Engineer: The target is a BMC domain-containing protein from Vibrionaceae: MDNAIGCVELSSIARGYEVADAMVKSANVKILFHRTTCPGKFVIVVNGDIGAVSASVEHGLVAGRGEVIDHVIISNIHSDVFSAISGTTDVTKHGAFGVIETYSMAAVIEAADAAVKASDVVLMDIQLAMAIGGKGVVTLSGDVSAVQSAIELACERVKEKGVLVNQCVIANPSREIVETAI

The starting minibinder is: SRAERLRRFILIYRVLVDGYREEVGPSPESRASLERDAETLLSNFDAPADRAELRAAFARELERLN

A model of the two together, with the target as the first chain:
Amino acid sequence: MDNAIGCVELSSIARGYEVADAMVKSANVKILFHRTTCPGKFVIVVNGDIGAVSASVEHGLVAGRGEVIDHVIISNIHSDVFSAISGTTDVTKHGAFGVIETYSMAAVIEAADAAVKASDVVLMDIQLAMAIGGKGVVTLSGDVSAVQSAIELACERVKEKGVLVNQCVIANPSREIVETAI
Amino acid sequence: SRAERLRRFILIYRVLVDGYREEVGPSPESRASLERDAETLLSNFDAPADRAELRAAFARELERLN
Repeated sequence: MDNAIGCVELSSIARGYEVADAMVKSANVKILFHRTTCPGKFVIVVNGDIGAVSASVEHGLVAGRGEVIDHVIISNIHSDVFSAISGTTDVTKHGAFGVIETYSMAAVIEAADAAVKASDVVLMDIQLAMAIGGKGVVTLSGDVSAVQSAIELACERVKEKGVLVNQCVIANPSREIVETAI
Repeated sequence: SRAERLRRFILIYRVLVDGYREEVGPSPESRASLERDAETLLSNFDAPADRAELRAAFARELERLN
């Protein structure tokens, strides 16, 4: 039942290391991901059961004090999102191409999970804080109607949090674009 | 809370300013991009007092571009 994931996003690298240490010491969780990103964000992702992840994130928020940008807890993360965060995706690209761009990493993870749960789409990639300003990007593919539905639902979730940058759906993407998106 | 949400959006904008300053440098293009980001973030707040407080904070952060 280690299907939960927690993300804490900091605006300070030194605080990020303190927060990561506090999160793993406070509960039975594993760090899936922790990284300094340009321009100086620190993103921590942990995995465990929902009770452990909830406790871990709560301790992380206290340790992060006023430097926490965002956070999320997902009680039953989709296996495709888990794989993408861990850097192990086996992607078959067909059909329409969808992109969601967010101001926070917690929001891009939540959007990816919502998208793949909403319809029959393939998660191609999650980019955590790789763009200017530490923005997150998720890319996905599938039949055009499935991609449209997934993007629509996921963007509603991100927009409710106030951190949507942009999104697009390309119904018939060029082969060149699809081949370079991975 | 309201105060926490406002603080988190200010941190988002601070990081955006730092990113443009370090990766692109001060320019009319960087400023225009940051002004668009500010308006996008502000659009998520309906209360005039919240928008005013954030706009003032974003303006202060934007000064750091130079």

Analyst: None of these binders has been made or assayed; all structures and binding effects are predictions.

Engineer: The first step mutates the binder's phenylalanine 9 to histidine, valine 15 to isoleucine and aspartate 37 to histidine. On the target, the phenylalanine touches Gly162, the valine meets Pro39, Lys41 and Gly133, and the aspartate hydrogen-bonds to Tyr103. What happens?

Analyst: The modelled interaction gets stronger, making this the parent sequence. Binder His9 and Arg8 gain hydrogen bonds to the target backbone, Ile15 adds target Ser11, and His37 keeps the tyrosine bond. The additions may help, but no mutation is isolated.

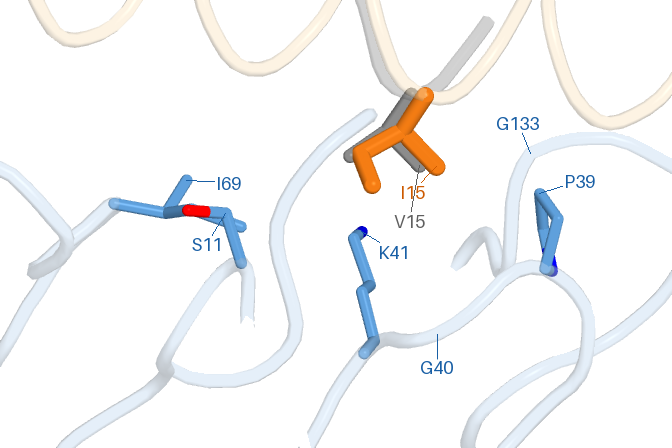
Valine 15 to isoleucine near target Ser11, Pro39 and Lys41, with the old side chain gray, the new orange and target residues blue. Throughout, dashed lines are the polar contacts of just the one model drawn; only those that persist from model to model count as bonds in the text.

Engineer: Next come isoleucine 15 to leucine, at that same site, with tyrosine 20 to aspartate and glutamate 23 to phenylalanine, both against target Ile132.

Analyst: They are predicted to be strongly deleterious. Leu15 loses target Gly133, Asp20 only grazes target Ile132, and Phe23 moves to target Cys38. Uncovering that nonpolar loop may be costly.

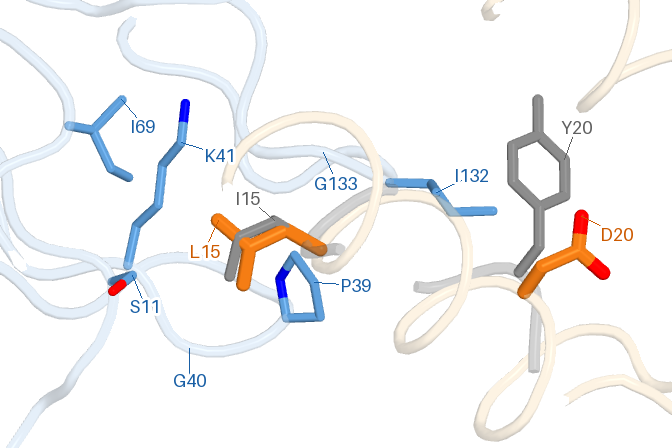
Isoleucine 15 to leucine and tyrosine 20 to aspartate, near target Pro39, Ile132 and Gly133.

Engineer: What about leucine 11 to phenylalanine and histidine 37 to glutamate? The leucine lies against target Ser11, Glu67 and Ile69, and the histidine bonds to target Tyr103.

Analyst: The modelled interaction gets much weaker. No reliable binding arrangement emerges, so contacts cannot explain why.

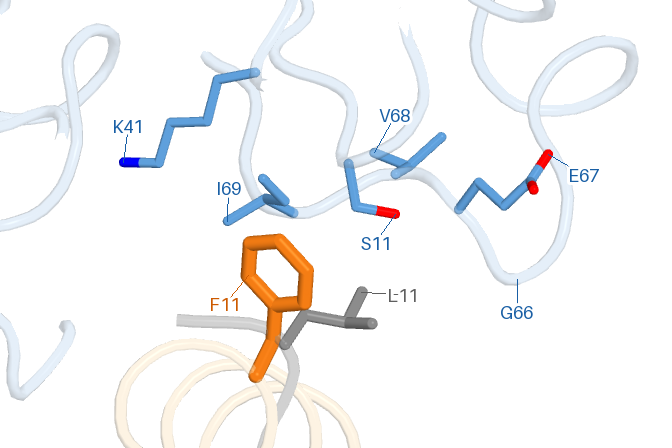
Leucine 11 to phenylalanine, near target Ser11, Glu67 and Ile69.

Engineer: And histidine 9 to aspartate with threonine 40 to leucine? They contact target Gly162 and Tyr103, respectively.

Analyst: The prediction is neutral, and the parent sequence stays. Asp9 has no lasting contact and binder Arg8 loses its salt bridge to target Asp70, while Leu40 adds target Val165. Gains and losses may cancel.

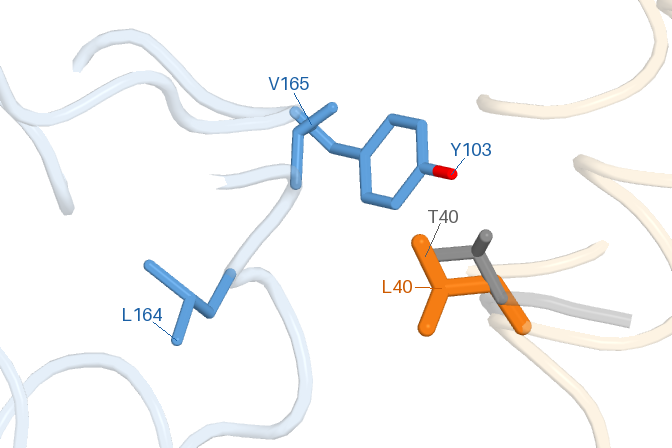
Threonine 40 to leucine, near target Tyr103 and Val165.

Engineer: How about isoleucine 12 to valine and glutamate 23 to lysine? The isoleucine spans target Ile69 and Tyr103; the glutamate touches target Ile132.

Analyst: The modelled interaction gets weaker. Val12 no longer reaches target Ile69, and Lys23 shifts to target Cys38. Valine may be too short to span the hydrophobic patch.

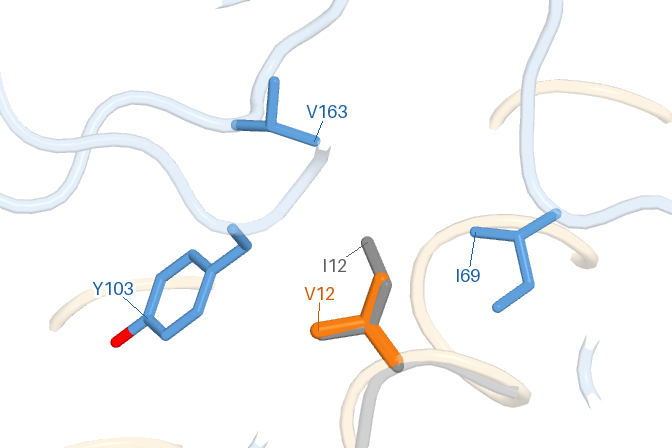
Isoleucine 12 to valine, near target Ile69 and Tyr103.

Engineer: This step takes leucine 16, aspartate 18 and asparagine 44 each to tryptophan. They touch target Tyr103, Pro39 and Gly162, respectively.

Analyst: It is predicted to be deleterious. Trp16 adds target Ile132, Gly133 and Lys135, and Trp44 bonds to the backbone of target Leu164, so the contacts offer no clear explanation.

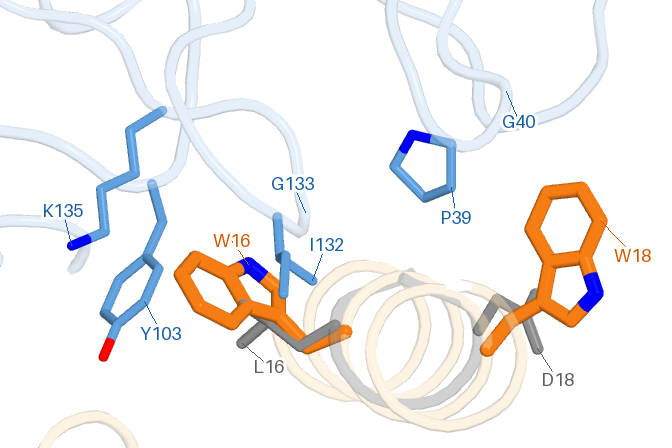
Leucine 16 and aspartate 18 to tryptophan, near target Pro39, Tyr103 and Ile132.

Engineer: What of glutamate 23 to arginine, beside target Ile132, plus threonine 40 to tyrosine and leucine 41 to phenylalanine, both on target Tyr103?

Analyst: A much weaker modelled interaction results. Both rings still touch the target tyrosine, Arg23 moves to target Cys38, and binder Asp18 leaves target Pro39. The extra bulk may shift how the helices sit.

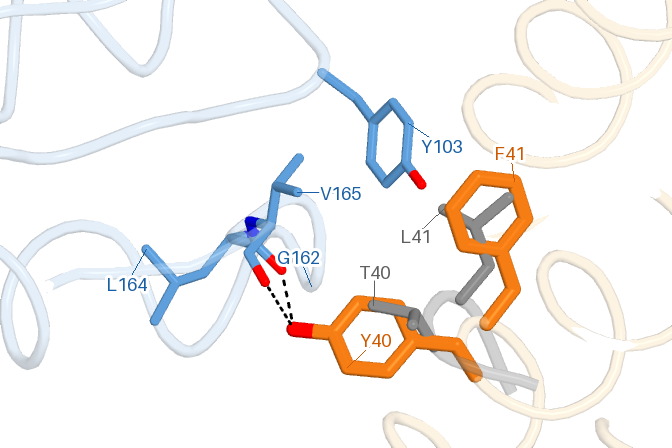
Threonine 40 to tyrosine and leucine 41 to phenylalanine, near target Tyr103 and Leu164.

Engineer: Then leucine 11 to methionine, glutamate 23 to proline and leucine 41 to methionine? Their target partners include Ile69, Ile132 and Tyr103, respectively.

Analyst: That set is predicted to be strongly deleterious. Met11 loses target Ser11, Pro23 makes no stable contact, and binder Arg7, Arg8 and Ile15 also shed contacts. Proline, lacking a backbone amide hydrogen, may distort the first helix.

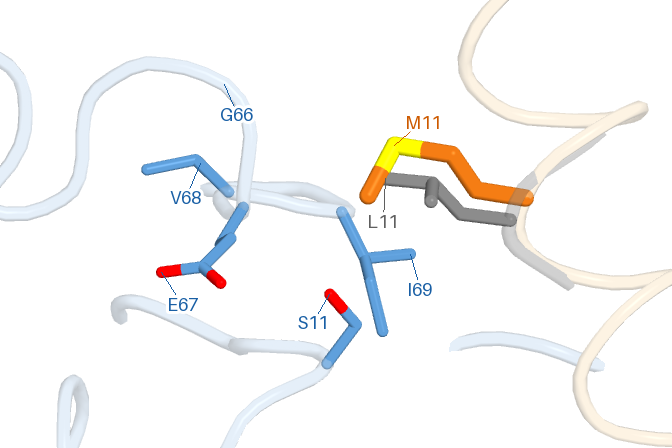
Leucine 11 to methionine, near target Glu67, Val68 and Ile69.

Engineer: Now isoleucine 15 to alanine, at the target's Pro39 site, with histidine 37 to glutamine and leucine 41 to methionine, both on target Tyr103.

Analyst: The modelled interaction gets far weaker. Ala15 retains only target Lys41, and Gln37 bonds to target Lys135 instead of the tyrosine. A lone methyl probably underfills the site, and the lost bond may also matter.

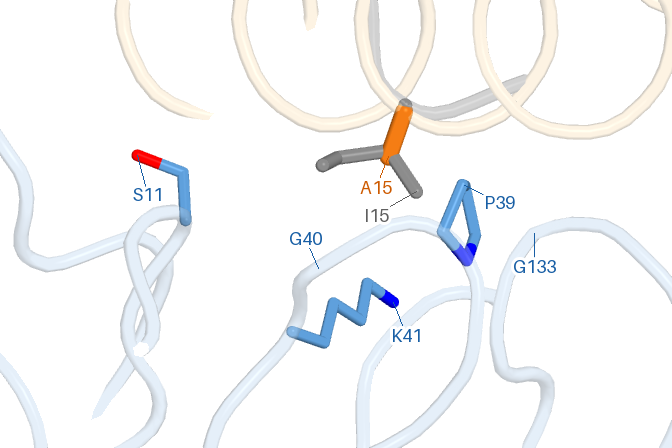
Isoleucine 15 to alanine, near target Pro39, Lys41 and Gly133.

Engineer: What about arginine 8 to alanine, leucine 11 to methionine and isoleucine 15 to glutamine? The arginine pairs with target Asp70 and bonds to the target's Lys161 backbone; the others both touch target Ser11.

Analyst: These are predicted to be deleterious. Ala8 keeps only target Ile69, while Met11 adds target Gly66 and Gln15 bonds to the target's Ser11 backbone. Those gains may not repay the arginine's lost polar links.

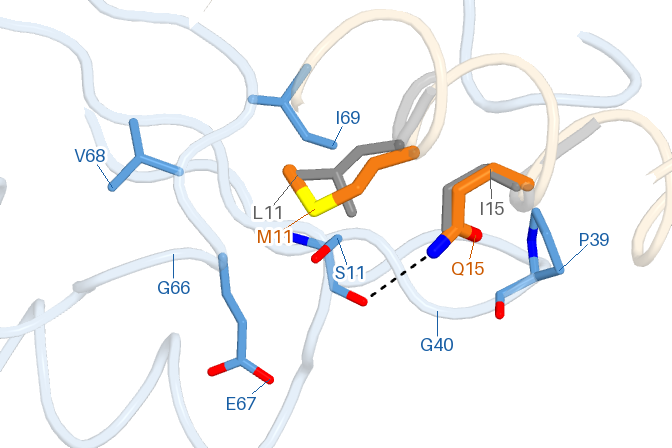
Leucine 11 to methionine and isoleucine 15 to glutamine, near target Ser11, Pro39 and Ile69.

Engineer: And isoleucine 10 to threonine with histidine 37 to aspartate? The isoleucine has no consistent target contact; the histidine bonds to target Tyr103.

Analyst: The pair is predicted to be beneficial and enters the parent sequence. Asp37 keeps that bond, and binder Leu16 and Thr40 reach target Ile132 and Val165. Threonine may suit a position off the interface, or aspartate the nearby positive charge of target Lys135.

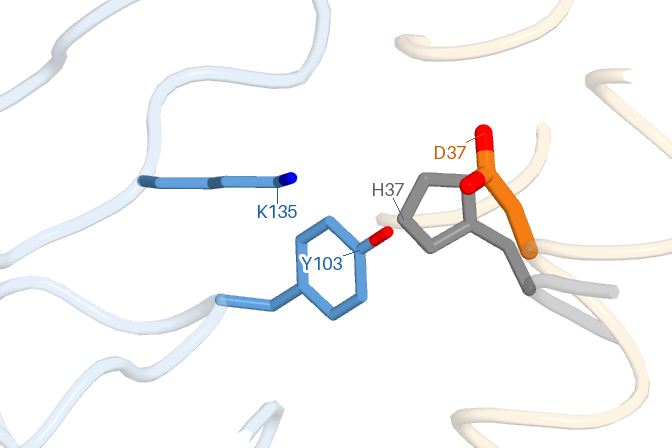
Histidine 37 to aspartate, near target Tyr103 and Lys135.

Engineer: Next are arginine 7 to leucine, isoleucine 12 to aspartate and leucine 41 to phenylalanine. On the target, the arginine contacts Gly66 and Val68, the isoleucine Ile69 and Tyr103, and the leucine Tyr103.

Analyst: The modelled interaction gets much weaker, with no dependable placement. Burying a charge against the hydrophobic patch is a plausible cause.

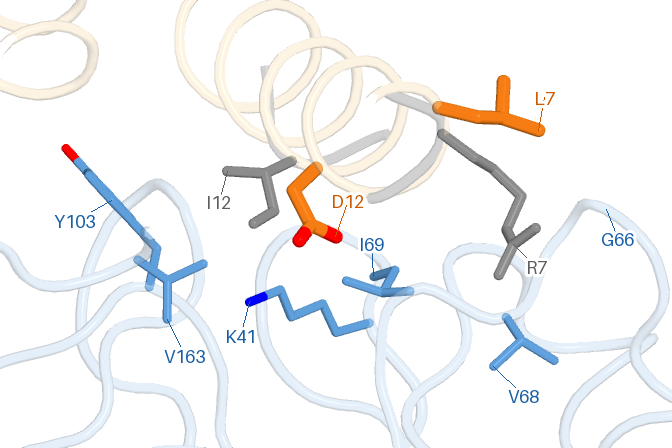
Isoleucine 12 to aspartate and arginine 7 to leucine, overlaid on the parent's pose near target Gly66, Ile69 and Tyr103.

Engineer: How do tyrosine 20 to glutamine and threonine 40 to isoleucine fare? They rest on target Ile132 and Val165, respectively.

Analyst: The predicted effect is strongly deleterious. Ile40 touches target Tyr103, but binder Gln20 and Leu16 both lose target Ile132. As in the second step, this suggests the aromatic ring provides useful nonpolar cover.

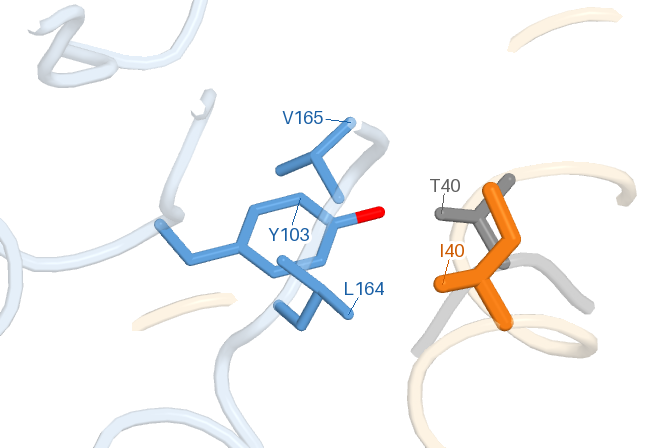
Threonine 40 to isoleucine, near target Tyr103 and Val165.

Engineer: Consider isoleucine 12 to tryptophan, between target Ile69 and Tyr103, with isoleucine 15 to leucine, by target Pro39 and Gly133.

Analyst: The modelled interaction gets far weaker, and the binder's position becomes uncertain. Tryptophan may be too large, though the leucine could contribute.

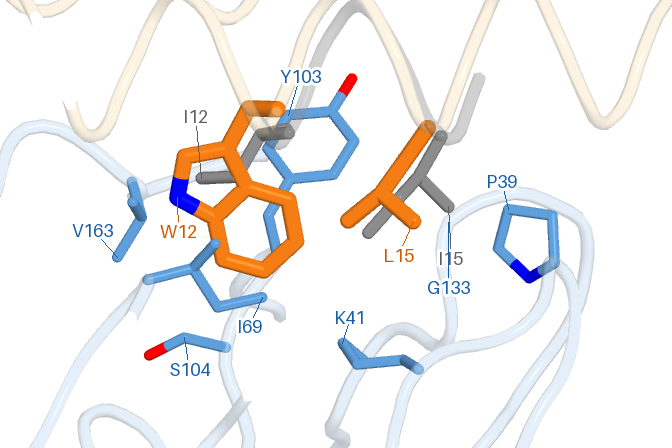
Isoleucine 12 to tryptophan and isoleucine 15 to leucine, near target Ile69, Tyr103 and Gly133.

Engineer: What about arginine 8 to threonine and aspartate 37 to phenylalanine? The originals bond to target Asp70 and Tyr103, respectively.

Analyst: They are predicted to be strongly deleterious. There is no trustworthy complex to inspect, but threonine cannot form the salt bridge, nor phenylalanine the hydrogen bond.

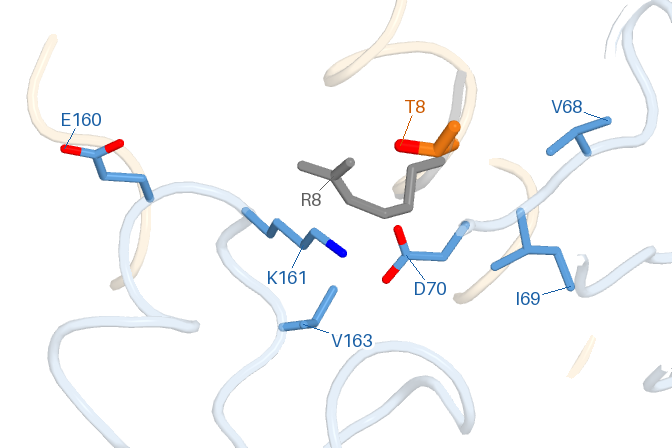
Arginine 8 to threonine, near target Ile69, Asp70 and Lys161.

Engineer: And glutamate 4 to threonine, arginine 8 to aspartate and histidine 9 to tryptophan? The glutamate brushes target His71; the others bond to target Asp70 and Gly162.

Analyst: The modelled interaction gets much weaker, without a well-defined pose. Binder Asp8 may repel target Asp70.

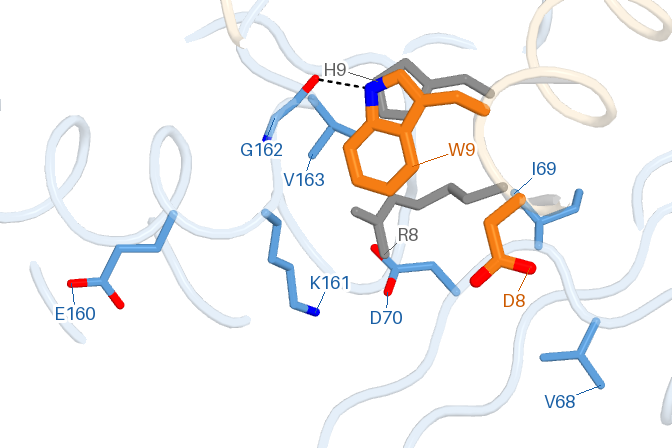
Arginine 8 to aspartate and histidine 9 to tryptophan, near target Asp70, Lys161 and Gly162.

Engineer: Then histidine 9 to alanine and isoleucine 15 to valine? The histidine bonds to target Gly162; the isoleucine meets target Ser11, Pro39, Lys41 and Gly133.

Analyst: The modelled interaction gets stronger, giving a new parent sequence. Ala9 loses its contact and Val15 gives up target Pro39, but binder Arg5 now bonds to the backbone of target Lys159 and Glu160. A smaller neighbor may let that arginine approach.

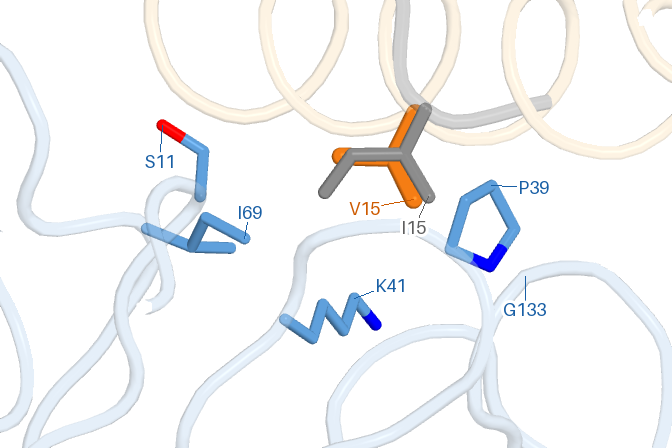
Isoleucine 15 to valine, near target Ser11, Lys41 and Gly133.

Engineer: What of valine 24 to methionine, aspartate 37 to glutamate and threonine 40 to isoleucine? The valine skims target Ile132, and the others touch target Tyr103.

Analyst: This step is predicted to be neutral, so the parent sequence stays. Glu37 adds a salt bridge to target Lys135, Ile40 keeps the same partners, and Met24 has none. The bridge may barely repay the cost of shedding water.

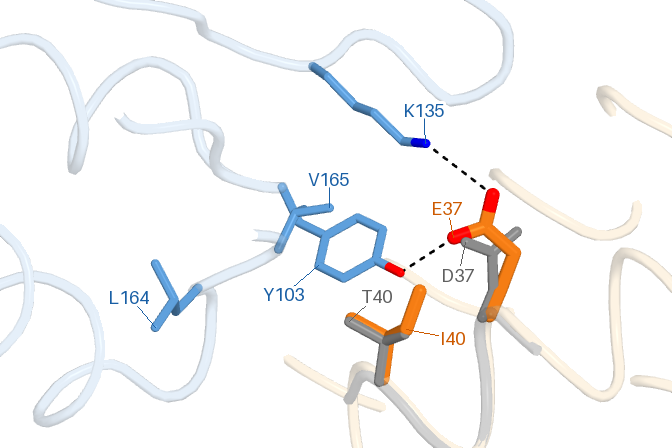
Threonine 40 to isoleucine and aspartate 37 to glutamate, near target Tyr103, Lys135 and Val165.

Engineer: Which design is best overall?

Analyst: The parent sequence from step 17: SRAERLRRATLIYRVLVDGYREEVGPSPESRASLERDAETLLSNFDAPADRAELRAAFARELERLN

Its modelled interaction is far stronger than the starting design's. Positions 15 and 37 have reverted, leaving only phenylalanine 9 to alanine and isoleucine 10 to threonine. Neither new residue steadily touches the target, so the predicted gain is probably indirect.

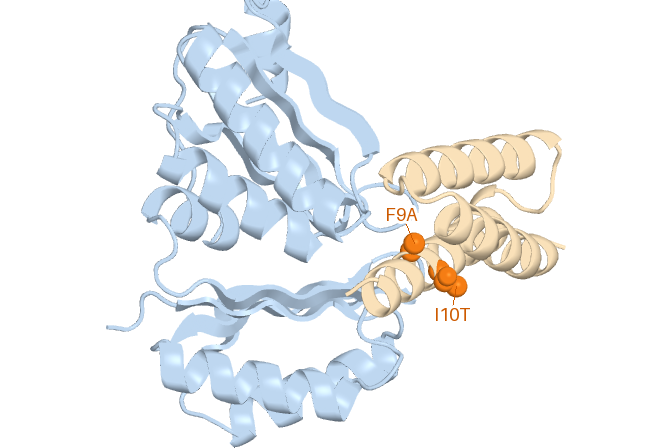
The final complex, target pale blue and binder pale orange, with side chains changed from the start as orange spheres.

Engineer: So what does this target want from a binder?

Analyst: Mutations come in groups here, so individual roles are inferred. On the binder's first helix, the predictions favor Arg8 for target Asp70 and nearby backbone, medium aliphatic Leu11 and Ile12 over target Ile69, valine or isoleucine at 15, and Leu16 and aromatic Tyr20 covering target Ile132. On the second, they favor a hydrogen-bonding residue at 37 and moderately sized residues at 40 and 41 around target Tyr103, with binder Asn44 bonding to the target backbone. Position 9 can be small and position 10 polar.

They disfavor replacing Arg8 or Tyr20, shrinking or charging position 12, putting proline in the first helix, and adding bulky rings at 11, 12, 40 or 41. Extra contact alone does not ensure a stronger modelled interaction.